The target is a YheO-like PAS domain protein from Rhodobacterales.

Target sequence: MRKIFRNYVPIADSLAALLSPHAEVVLHDLETDTVAYIVNPISGRKVGDPSETAMDENISLDLDVMGPYPKVSRDLHRMKSTTAVLRDENGAAAGLFCVNLDVSRFDAAAEMLQSLIGIPEQADQPSVLFETDWREQINTRIYDFLRERRTSLEAMTRDERTEMIQALDANGAFSIRNSPTYVSQLLGISRATLYKAMRPARDKSNDLGSGL

Starting minibinder: SDPELERLRRKFRFAMEAIADGDDLENLEEILELLIEDIDNSGFAGNPEVAEMRRIAQILYDEVRRLMNQ

All structures and effects on binding below were computed, not measured.

## Round 1: K11Y, N27Q

In the starting binder, K11 on helix 1 rested against target Y195, and Q replaced N27 on helix 2, next to target A192. By the model, the double substitution was about as likely to bind, so the start remained the incumbent. The pose shifted, and Y11 added contact with target M198 and R199, including a hydrogen bond to the M198 backbone, while Q27 kept A192. The contacts do not explain why this brought no gain.

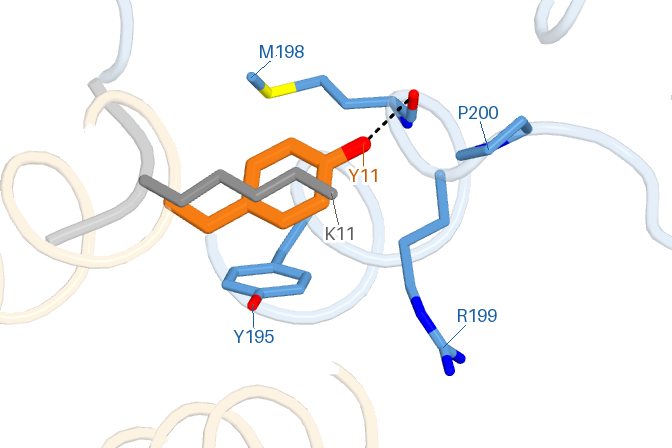
K11Y beside target Y195, M198 and R199, with the old side chain gray, the new one orange and target residues blue. Throughout, dashed lines are the polar contacts of just the one model drawn; the description keeps to bonds found in a majority of the models.

## Round 2: R13L

Binder R13 only grazed target S175. Leucine left the predicted likelihood of binding essentially unchanged and was not kept. L13 found no lasting partner, suggesting that this position contributed little in the starting pose.

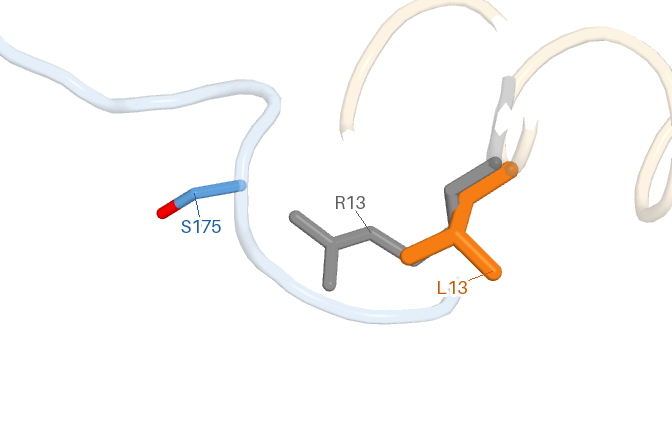
R13L near target S175.

## Round 3: F14V, D21A, N27Q

Binder F14 lay against target P180, R191, L194, Y195 and M198. Binder D21 hydrogen-bonded to target T181 and formed a salt bridge with R191, while binder N27 touched target A192.

The triple substitution was more likely to bind, by the model, and became the incumbent. V14 retained target P180, Y195 and M198, A21 merely brushed R191, and Q27 stayed on A192. The pose shifted, bringing binder R10 against target F174 and binder R13 against target R177 and P180. Smaller side chains may have let helix 1 settle better, although no substitution was isolated.

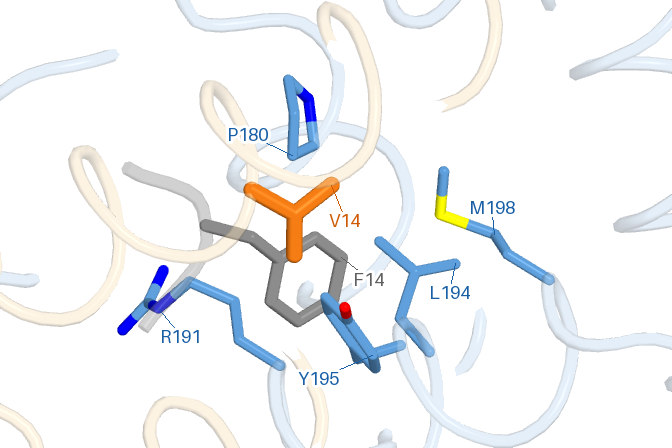
F14V among target P180, R191, L194, Y195 and M198.

## Round 4: R7H, K11W

Binder R7 had only marginal contact with target D169, and K11 still leaned on target Y195. The model rated this pair far less likely to bind, and the incumbent stayed. No reliable pose emerged. Tryptophan may have been too bulky, or the loss of positive charge may have mattered.

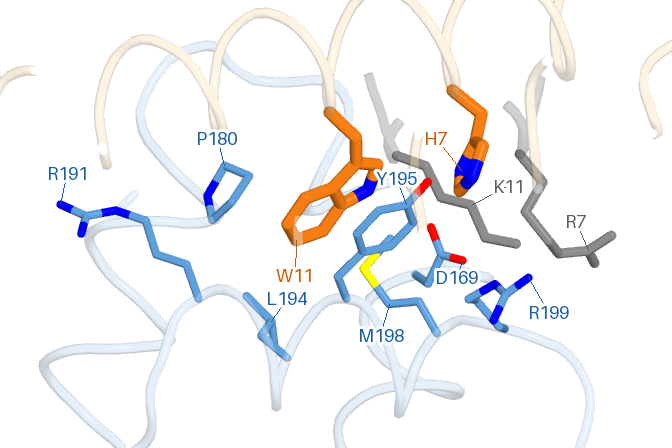
K11W and R7H with target residues including D169, Y195 and M198.

## Round 5: R13G, E17H, L25F

Binder R13 now hydrogen-bonded to the backbone of target S175 and lay along I176, R177 and P180. Binder E17 touched target P180 and hydrogen-bonded to the N178 and T181 backbones and the T181 side chain. Binder L25 had no regular target partner.

Predicted binding became far less likely, so all three substitutions were dropped. The complex could not be placed with confidence. Histidine would struggle to replace a carboxylate as a hydrogen-bond acceptor, and glycine may have loosened the helix.

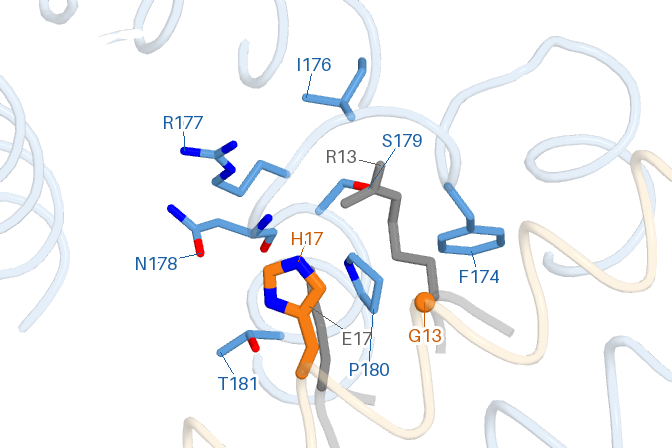
E17H and R13G beside target R177, N178, P180 and T181.

## Round 6: K11Y

Tyrosine again replaced binder K11, whose partner was target Y195, this time as a lone substitution. The result was more likely to bind, by the model, and took over as the incumbent. Y11 spanned target Y195, M198 and R199, while binder R13 lost target R177. The ring probably covered this patch better than a flexible lysine. Since round 1 showed no gain, the benefit may have depended on F14V, D21A or both.

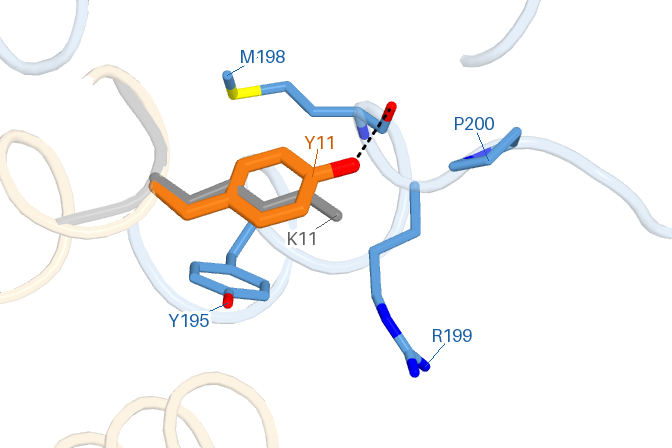
K11Y with target Y195, M198 and R199, the old binder overlaid on the new pose.

## Round 7: A20T, D38E

Binder A20 made no persistent target contact, whereas D38 hydrogen-bonded to target Y195 and paired with the charge of R199. This variant was discarded as far less likely to bind in the model, and its pose was uncertain. Glutamate keeps the charge, but its extra length may have misplaced the carboxylate. Threonine, a poorer helix former than alanine, could also have contributed.

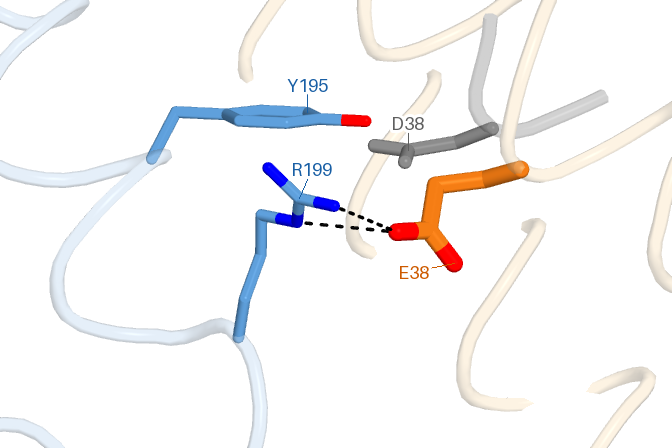
D38E next to target Y195 and R199.

## Round 8: A20G, L34G

Glycines replaced binder A20, which lacked a steady partner, and L34, which nestled against target Y195 and K196. The modelled chance of binding fell sharply, leaving the incumbent in place. With no trustworthy pose, plausible causes include lost hydrophobic contact and greater flexibility in both helices.

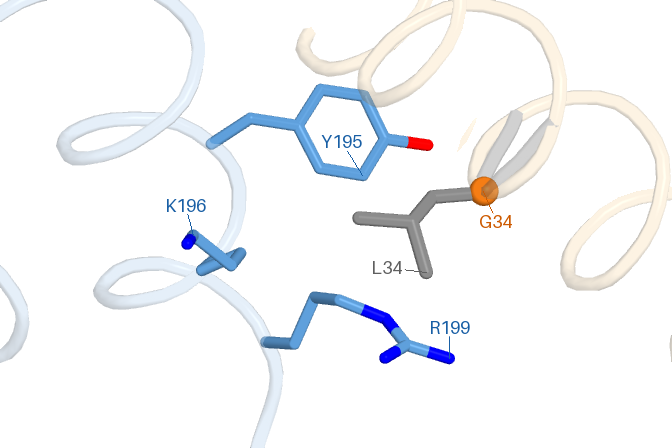
L34G with target Y195, K196 and R199, the variant overlaid on the earlier design's pose.

## Round 9: R13L, D24P

In the incumbent, R13 hydrogen-bonded to the backbones of target F174 and S175 and touched S175 and P180. D24 sat in the binder's loop without a stable target contact.

Together the substitutions made binding more likely, by the model, and both were carried forward. In a shifted pose, L13 touched only target P180, and P24 had no steady partner. Leucine suits a nonpolar proline ring, but R13L alone had been neutral in round 2. The gain may therefore reflect the changed background, a loop stiffened by P24, or both.

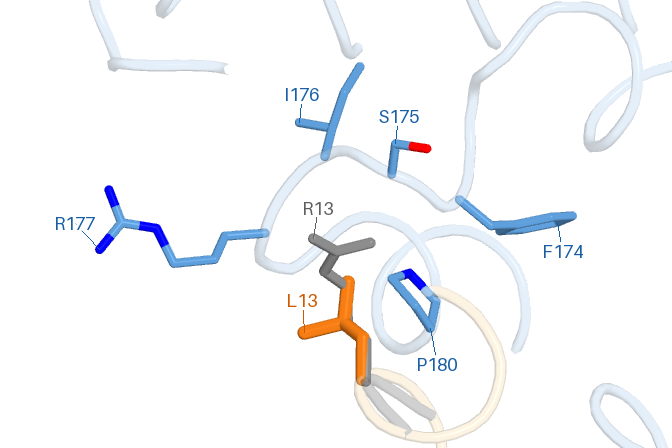
R13L near target F174, S175 and P180, the old binder overlaid on the new pose.

## Round 10: F12N, I31V

Binder F12 did not consistently touch the target, while I31 pressed against target R191, A192 and Y195. The model judged the variant more likely to bind, making it the incumbent. N12 stayed off the interface, and V31 kept target A192 and Y195. Binder V14 and D23 gained packing against target R191, while binder Q27 and L34 lost target A192 and R199, respectively. Valine may have made room for this rearrangement, but an indirect effect of F12N cannot be excluded.

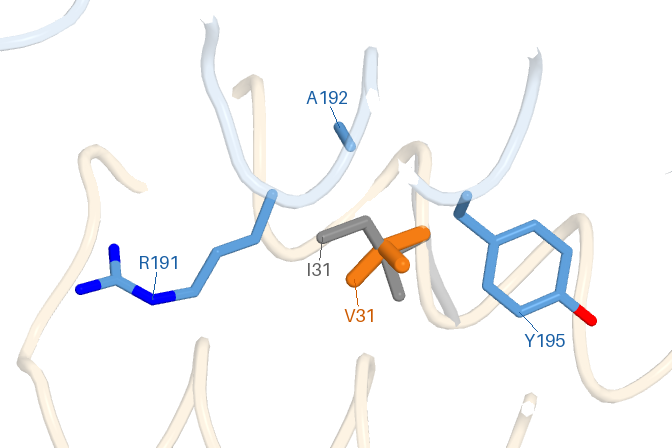
I31V with target R191, A192 and Y195, the old binder overlaid on the new pose.

## Round 11: E30W

Binder E30 lay against target K196 and formed a salt bridge with it. Tryptophan made the design far less likely to bind, by the model, and was rejected. No dependable pose resulted, but here the responsible substitution was clear. Losing the charge pair, adding a bulky ring, or both probably caused the drop.

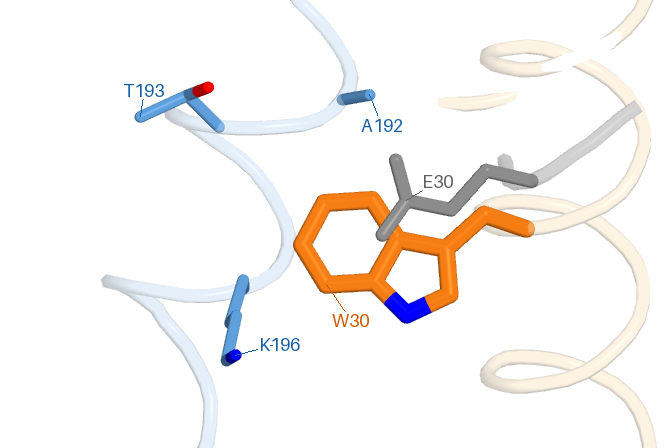
E30W beside target A192, T193 and K196.

## Round 12: Y11E, D38I

Binder Y11 covered target Y195, M198 and R199, and binder D38 made polar contacts with the same Y195 and R199. The incumbent held, as the variant was predicted to be far less likely to bind. Its placement was unresolved, but removing both the aromatic cover and the carboxylate at position 38 plausibly stripped this patch of support.

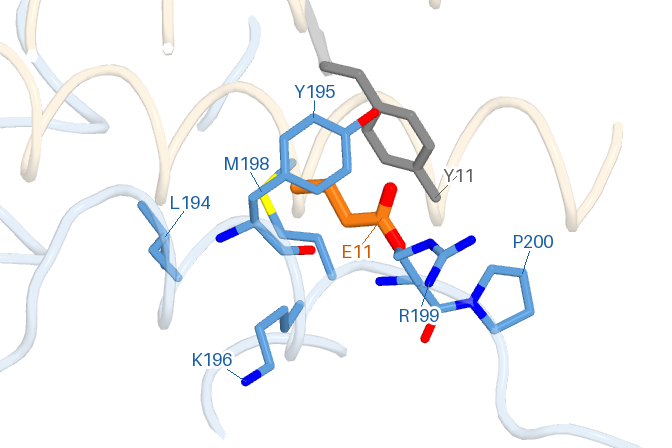
Y11E near target Y195, M198 and R199, the variant overlaid on the earlier design's pose.

## Round 13: A21D, F44V

Binder A21 scarcely reached target R191, and F44, in a binder loop, had no consistent target contact. By the model, binding was less likely, and neither substitution was kept. D21 recovered its hydrogen bond to target T181 and its salt bridge with R191. Binder V14 gained target L194, while binder D23 stopped packing against R191. The aspartates may have competed for that arginine, or F44V may have weakened the binder's fold.

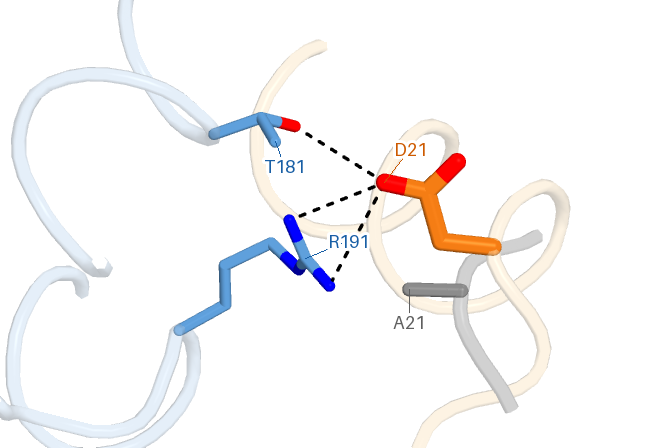
A21D with target T181 and R191.

## Round 14: E17N, V31W

Binder E17 held its hydrogen bonds to target N178 and T181, and V31 sat on target A192 and Y195. The pair came out far less likely to bind in the model and was set aside. There was no credible pose to inspect. Asparagine may have been too short to keep those bonds, and tryptophan too large for a site that had accepted isoleucine and valine.

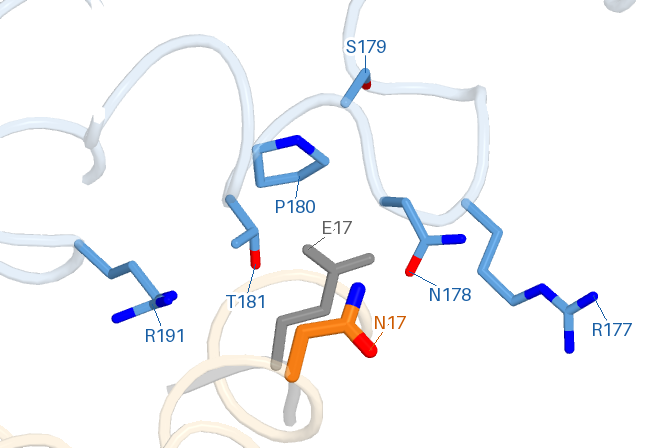
E17N near target N178, P180 and T181, the variant overlaid on the earlier design's pose.

## Round 15: L34A, L35V

Binder L34 contacted target Y195 and K196, while L35 met Y195 through packing and a backbone hydrogen bond. Shrinking both lowered the predicted likelihood of binding, so the incumbent remained. A34 and V35 each touched target Y195 and hydrogen-bonded to it through their backbones, but position 34 no longer reached K196. Reduced hydrophobic coverage is a likely explanation.

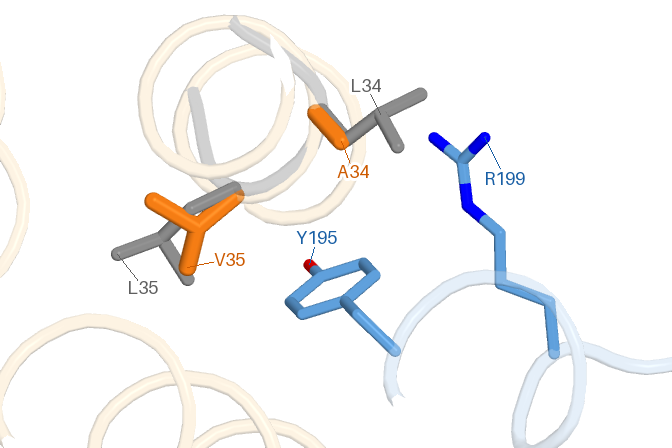
L34A and L35V with target Y195 and R199, the old binder overlaid on the new pose.

## What the target wants

The best design came from round 10 and carried K11Y, F12N, R13L, F14V, D21A, D24P, N27Q and I31V. By the model, it was far more likely to bind than the start, with a confidently predicted interface.

Final minibinder: SDPELERLRRYNLVAMEAIAAGDPLEQLEEVLELLIEDIDNSGFAGNPEVAEMRRIAQILYDEVRRLMNQ

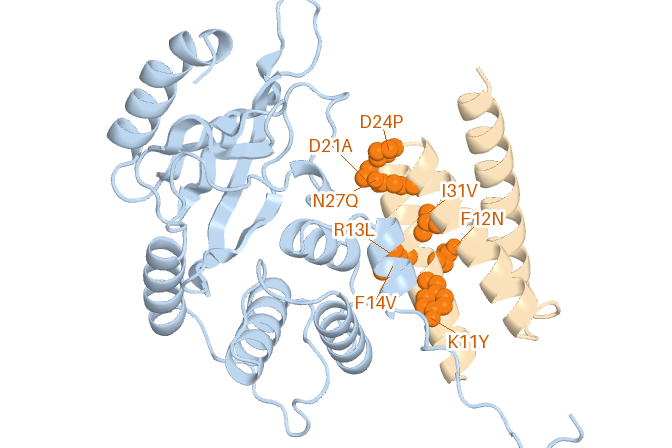
The final complex, with the target pale blue, the binder pale orange and side chains that differ from the start as orange spheres.

The predictions favor surrounding target Y195 with a tyrosine at binder position 11, compact valines at 14 and 31, and leucines at 34 and 35. Binder L13 and V14 add nonpolar cover for target P180.

Around this core, they favor keeping the binder's charged contacts: R10 with target D169, E17 with N178 and T181, D23 with R191, E30 with K196, and E37 and D38 with R199. Lone substitutions support binder Y11 and E30 most directly, while the rest is inferred from combined substitutions or modelled contacts.

They disfavor tryptophan at binder position 30. With less certain attribution, they also argue against tryptophan at 11 or 31, glutamate at 11, glycine in the helices, replacing E17 or D38, and trimming L34 and L35. Extra polar contacts, such as those of D21, did not by themselves signal a better predicted binder.